# Interface edits in an antibody Fv modelled against an anti-sigma factor antagonist

The starting design is an antibody Fv set against a largely helical face of an anti-sigma factor antagonist from Leptolyngbyaceae, possibly one domain of that protein.

Target: MTTMQTFYPKRILSSSTTGDLLDGITRSLEAGIANILVDFQHVMFMDSTGLSALVVALKRVRAVNGRLALCHLNGQAYMVLEHSGLDKVFEIYEAPEGFDRALANSPGEPLAK

Starting design: VH: QVQLKESGPGLVAPSQSLSITCTVSGFSLTSYDVNWVRQPPGKGLEWLGMISSDGSTYYNSALKSRLSISKDNSKSQVFLKMNSLHTDDTARYYCARSLLRVIDYWGQGTTLTVSS VL: DIQMTQSPASLSASVGETVTITCRASGNEDDVLAWYQQKQGKSPQLLVYYDFVRADGVPSRFSGSGSGTQYSLKINSLQPEDFGSYYCQHIGTYPLTFGGGTKLEIK

Numbering is sequential along each chain; binder residues are marked VH or VL, and unmarked residues are the target's. CDR-H3 reaches Ser48, Thr49, Val80 and His83. CDR-L1 and CDR-L2 follow the helical stretch from Leu51 to Arg60 and extend to Leu86 and Val89, while a VL framework residue meets Ser84.

All structures and binding outcomes here are computed, not measured. Each mutant is built on, and compared with, the best design so far, called the reference.

## 1. VL Tyr50Trp

The calculation strongly disfavors VL Tyr50Trp. This CDR-L2 tyrosine rests against Leu51, Ser52, Val55 and Leu86, and tryptophan keeps those partners. However, VL Val53 loses Leu86 and VL Asp30 meets Val56, suggesting that the larger ring disturbs the surrounding fit.

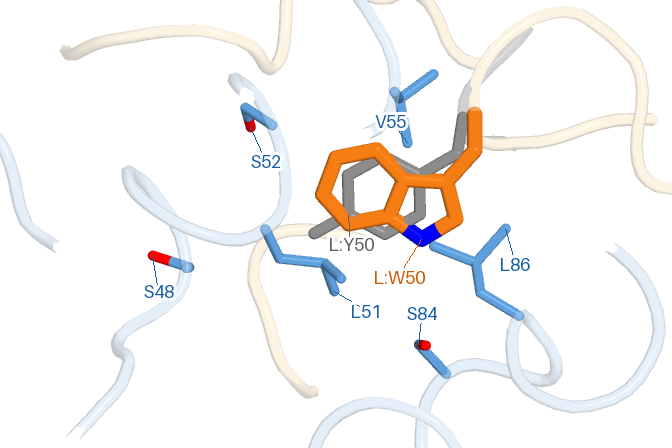
VL Tyr50Trp with Leu51, Ser52, Val55 and Leu86, showing the old side chain in gray, the new in orange and target residues in blue. Throughout, dashed lines are the polar contacts of just the one model drawn; the text goes by what most predictions agree on, which may be fewer bonds.

## 2. VL Tyr50Ile

With VL Tyr50Ile, the model finds binding far less likely. It cannot place the mutant reliably, so no new contacts can be described. A short, branched side chain may be unable to cover the surface that tyrosine spans.

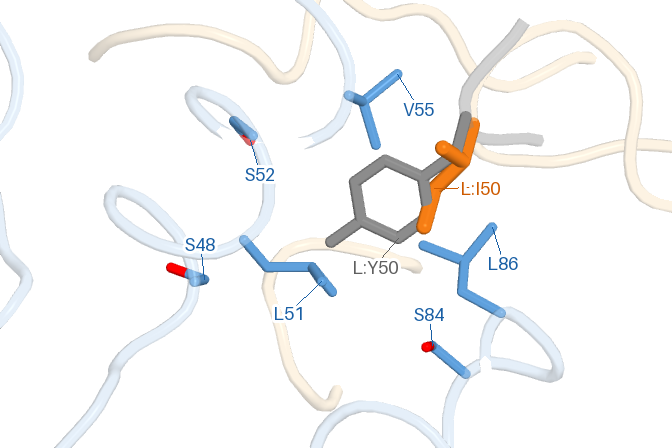
VL Tyr50Ile with Leu51, Ser52, Val55 and Leu86.

## 3. VH Arg101Asn

VH Arg101Asn is favored by the calculation and becomes the reference. In CDR-H3, arginine lies against Ser48 and hydrogen-bonds to it and to Thr49. Asparagine keeps only the Ser48 bond, and VL Phe52 loses Val89. These losses do not explain the gain, but the Thr49 bond appears dispensable.

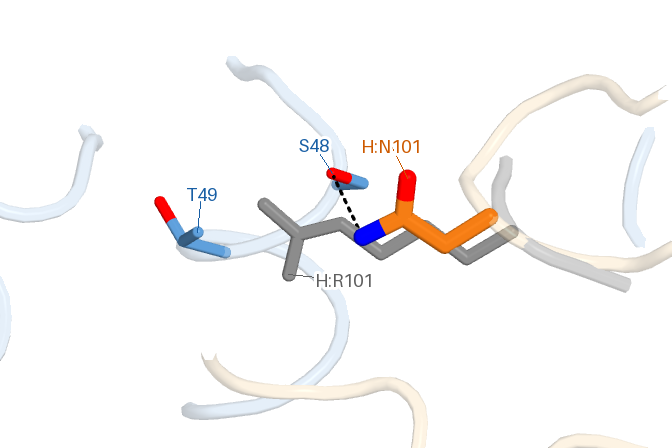
VH Arg101Asn with Ser48 and Thr49.

## 4. VL Asp51Thr

VL Asp51Thr makes binding much less likely, by the model. The CDR-L2 aspartate lies against Lys59 and forms a salt bridge with it, whereas neutral threonine only grazes it. Nearby contacts also rearrange, but the lost charge pair is the simplest explanation.

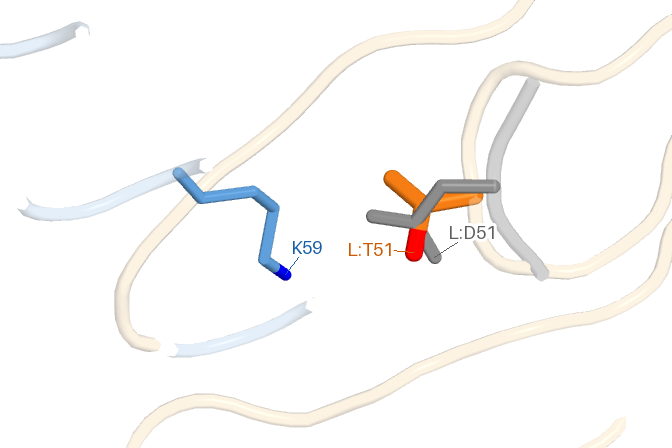
VL Asp51Thr with Lys59.

## 5. VH Asn101Lys

The calculation favors VH Asn101Lys, which is carried forward as the new reference. Lysine, like asparagine, hydrogen-bonds to Ser48, and VL Tyr50 regains a contact with Val55. The flexible chain may serve Ser48 while letting VL settle better. Charge alone seems insufficient, since arginine is also positive.

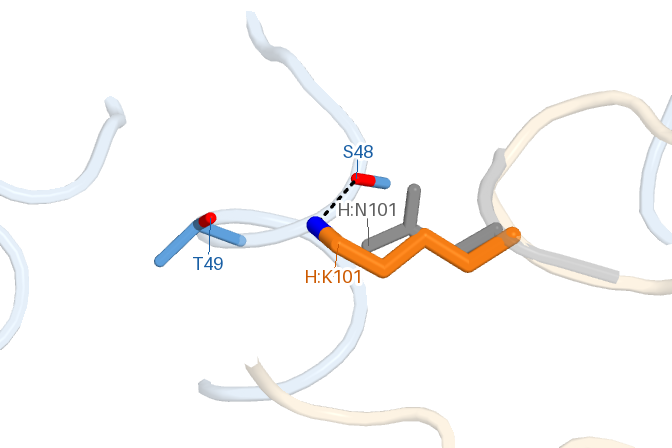
VH Asn101Lys with Ser48 and Thr49.

## 6. VH Leu99Pro

VH Leu99Pro is less likely to bind, by the model. Leucine leans on His83, while proline makes no lasting target contact and may constrain CDR-H3. A hydrogen bond gained between VH Lys101 and Thr49 does not compensate.

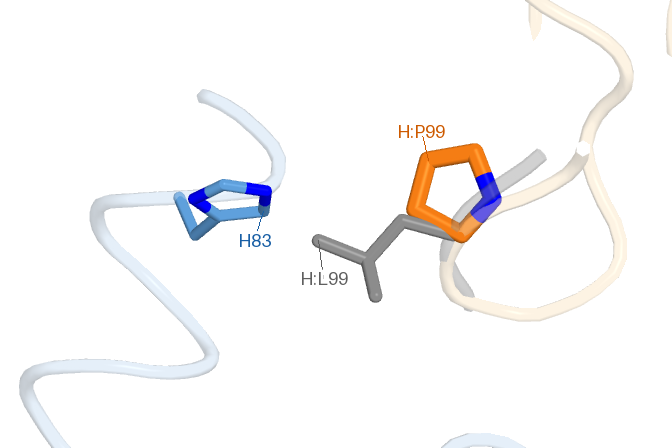
VH Leu99Pro with His83.

## 7. VL Val32Tyr

VL Val32Tyr is heavily disfavored in the calculation. The CDR-L1 valine sits against Ser52 and Val55; tyrosine contacts Val55 and Lys59 and hydrogen-bonds to their backbone. The binder shifts, breaking the bonds from VH Lys101 to Ser48 and from VL Tyr49 to Ser84. The ring probably needs more room than the original pose allows.

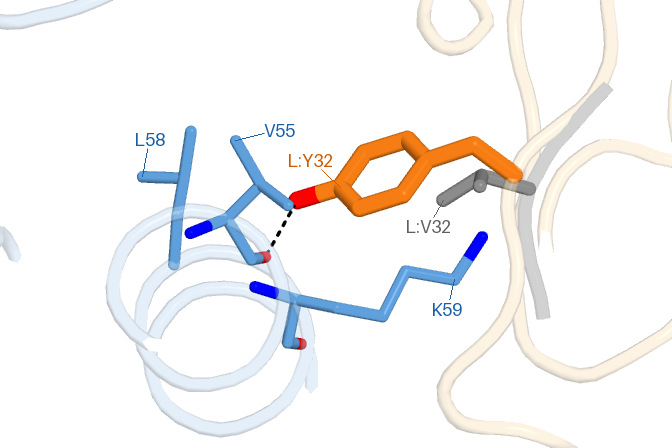
VL Val32Tyr with Val55, Leu58 and Lys59, the old binder superposed on the new pose.

## 8. VH Lys101Gly

By the model, VH Lys101Gly is far less likely to bind. Without a side chain, the residue loses its hydrogen bond and scarcely reaches Ser48, and VL Tyr50 loses Ser52. Arginine, asparagine and lysine all supply that bond, so a polar side chain seems important here.

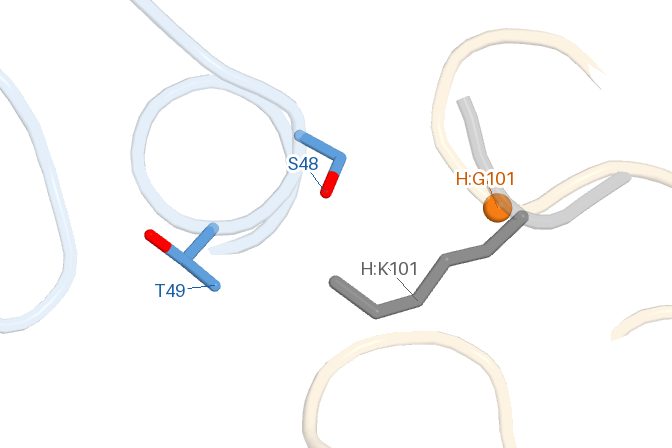
VH Lys101Gly with Ser48 and Thr49.

## 9. VL Asp30Tyr

The calculation weighs heavily against VL Asp30Tyr. The CDR-L1 aspartate forms a salt bridge with Arg60. Tyrosine instead lies against Thr18 and Leu22, hydrogen-bonding to Thr18 and the Gly19 backbone. These new contacts apparently cannot replace the charge pair.

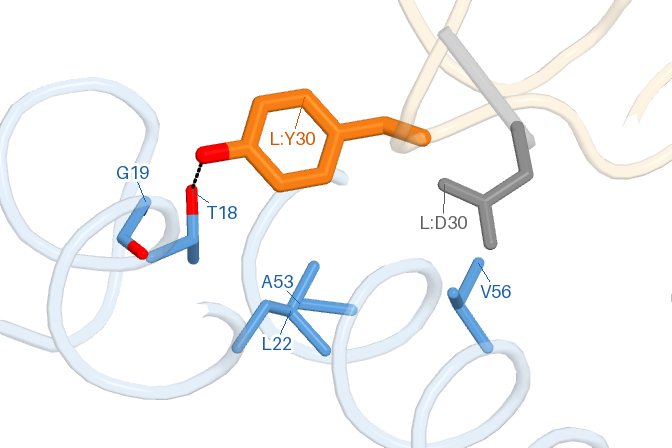
VL Asp30Tyr with Thr18, Gly19 and Leu22, the old binder superposed on the new pose.

## 10. VL Asp30Asn

VL Asp30Asn lowers the modelled likelihood of binding. The amide gives up the Arg60 salt bridge and merely brushes Thr18, Leu22, Ala53 and Val56, while VL Phe52 exchanges Lys59 for Val89. Because asparagine is close to aspartate in size, the result points to charge.

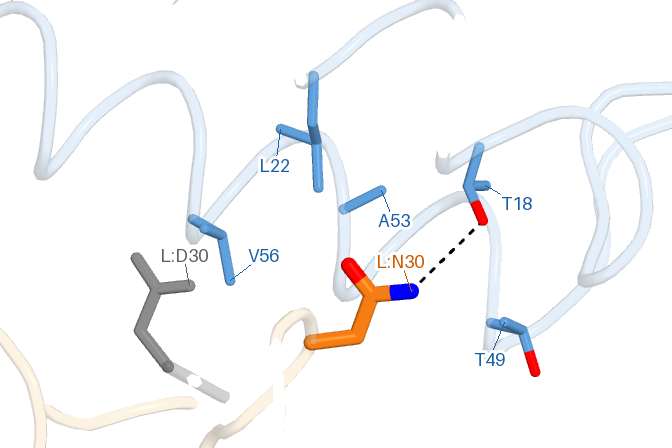
VL Asp30Asn with Thr18, Leu22, Ala53 and Val56, the old binder superposed on the new pose.

## 11. VL Tyr49Trp

The framework edit VL Tyr49Trp is disfavored by the calculation. Both rings lie against Ser84 and hydrogen-bond to its backbone, and the mutant adds a bond from VH Lys101 to Thr49. The contacts leave the decline unexplained.

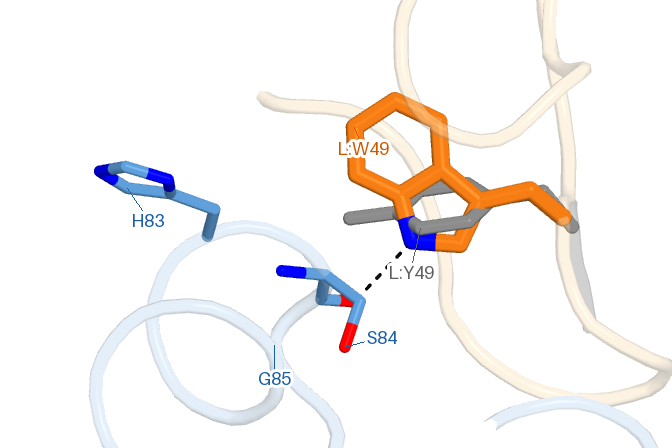
VL Tyr49Trp with His83, Ser84 and Gly85.

## 12. VL Asp30Trp

Binding becomes much less likely with VL Asp30Trp, according to the model. The indole trades the Arg60 salt bridge for contact with Leu22. As with tyrosine, aromatic surface seems a poor substitute for the carboxylate.

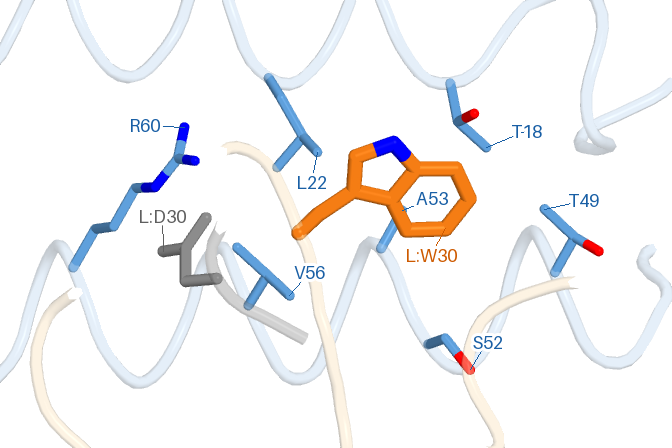
VL Asp30Trp with Leu22, Val56 and Arg60.

## 13. VL Asp30Gly

VL Asp30Gly is strongly disfavored by the calculation. Glycine loses the salt bridge and makes only glancing contact with Val56 and Arg60. Excess bulk therefore seems unable to explain every decline at this position.

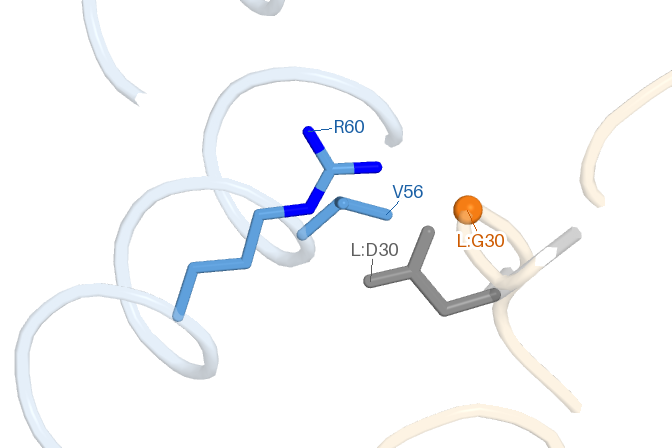
VL Asp30Gly with Val56 and Arg60.

## 14. VL Asp30Glu

The model rates VL Asp30Glu less likely to bind. Glutamate preserves the Arg60 salt bridge and adds contact with Val56. Its extra methylene may make the pairing less well fitted, suggesting that length matters alongside charge.

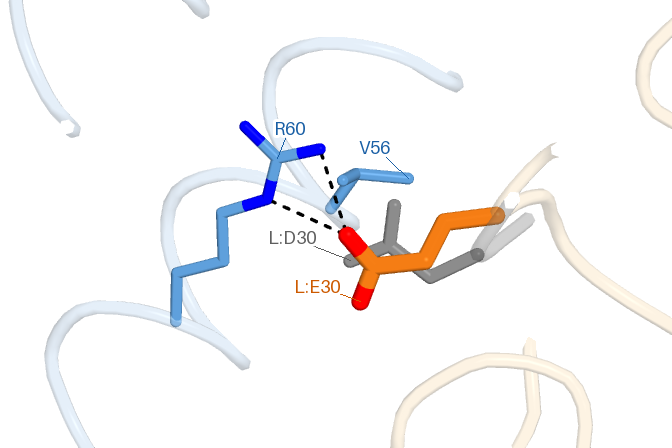
VL Asp30Glu with Val56 and Arg60.

## 15. VL Val32Ile

For VL Val32Ile, the computed likelihood of binding falls sharply. Isoleucine retains Ser52 and Val55 and adds Val56, while VL Val53 loses Leu86. Together with the tyrosine result, this suggests a tight site where even an added methylene displaces neighbors.

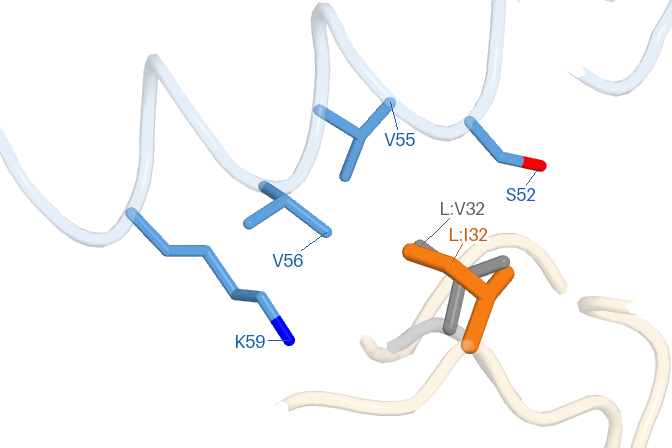
VL Val32Ile with Ser52, Val55 and Val56.

## 16. VL Asp51Pro

The calculation strongly disfavors VL Asp51Pro. No dependable pose emerges, so its contacts are unknown. Like threonine, proline cannot replace the salt bridge to Lys59, and it may also distort CDR-L2.

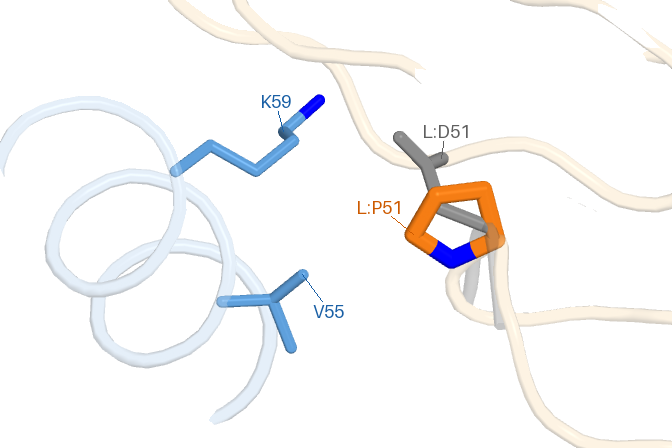
VL Asp51Pro with Val55 and Lys59, the mutant superposed on the earlier design's pose.

## 17. VL Tyr50Trp

VL Tyr50Trp, now combined with VH Lys101, is again far less likely to bind, by the model. Tryptophan keeps Leu51, Ser52 and Leu86 but exchanges Val55 for Ser84. VL Phe52 also loses Val55, and VL Val53 once more loses Leu86, consistent with an oversized ring.

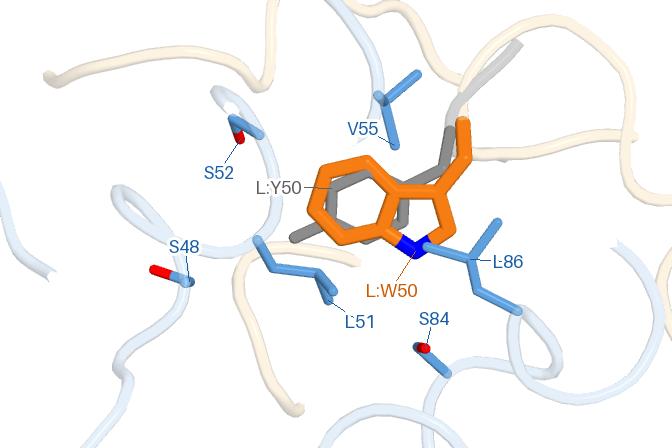
VL Tyr50Trp with Leu51, Ser52, Val55, Ser84 and Leu86.

## 18. VH Leu99Lys

VH Leu99Lys leaves the modelled likelihood of binding essentially unchanged, and the reference keeps leucine. Lysine also rests against His83, plausibly through its aliphatic stem. Given the proline result, reaching His83 seems to matter more than charge.

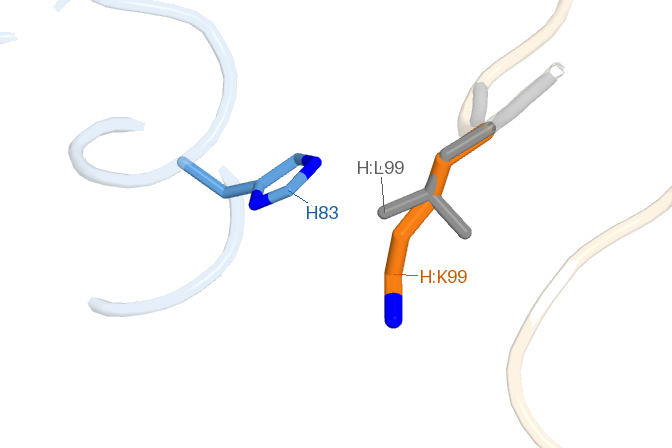
VH Leu99Lys with His83.

## The final design and the target's preferences

The best design is mutant 5, which differs from the start only by VH Arg101Lys, reached through asparagine. By the model it is far more likely to bind than the starting design, and its interface is predicted with confidence.

Final design: VH: QVQLKESGPGLVAPSQSLSITCTVSGFSLTSYDVNWVRQPPGKGLEWLGMISSDGSTYYNSALKSRLSISKDNSKSQVFLKMNSLHTDDTARYYCARSLLKVIDYWGQGTTLTVSS VL: DIQMTQSPASLSASVGETVTITCRASGNEDDVLAWYQQKQGKSPQLLVYYDFVRADGVPSRFSGSGSGTQYSLKINSLQPEDFGSYYCQHIGTYPLTFGGGTKLEIK

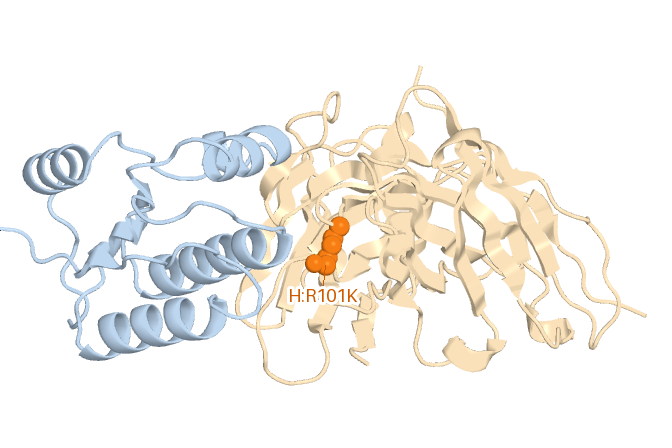
The final complex, with the target in pale blue, the binder in pale orange and the side chain that differs from the start, VH Lys101, as orange spheres.

The predictions favor short acidic side chains opposite the target's basic residues: VL Asp30 for Arg60 and VL Asp51 for Lys59. On the neighboring, largely hydrophobic surface they favor a close fit, with VL Tyr50 across Leu51, Ser52, Val55 and Leu86, and the small VL Val32 against Ser52 and Val55. At Ser84, VL Tyr49 is preferred to tryptophan.

In CDR-H3, the predictions favor a hydrogen-bonding side chain at VH 101 for Ser48, with lysine the best of those tried. VH 99 accepts leucine or lysine against His83. VH Leu100 and VL Asp31, Phe52 and Val53 also contact the target, but their preferences are untested.

The calculations argue against removing either salt bridge, lengthening VL Asp30, enlarging VL Val32, replacing VL Tyr50 with tryptophan or isoleucine, and placing proline or glycine at the contact positions tried. Added contacts alone are a poor guide: this target appears to want side chains that supply the matching charge or hydrogen bond without displacing their neighbors.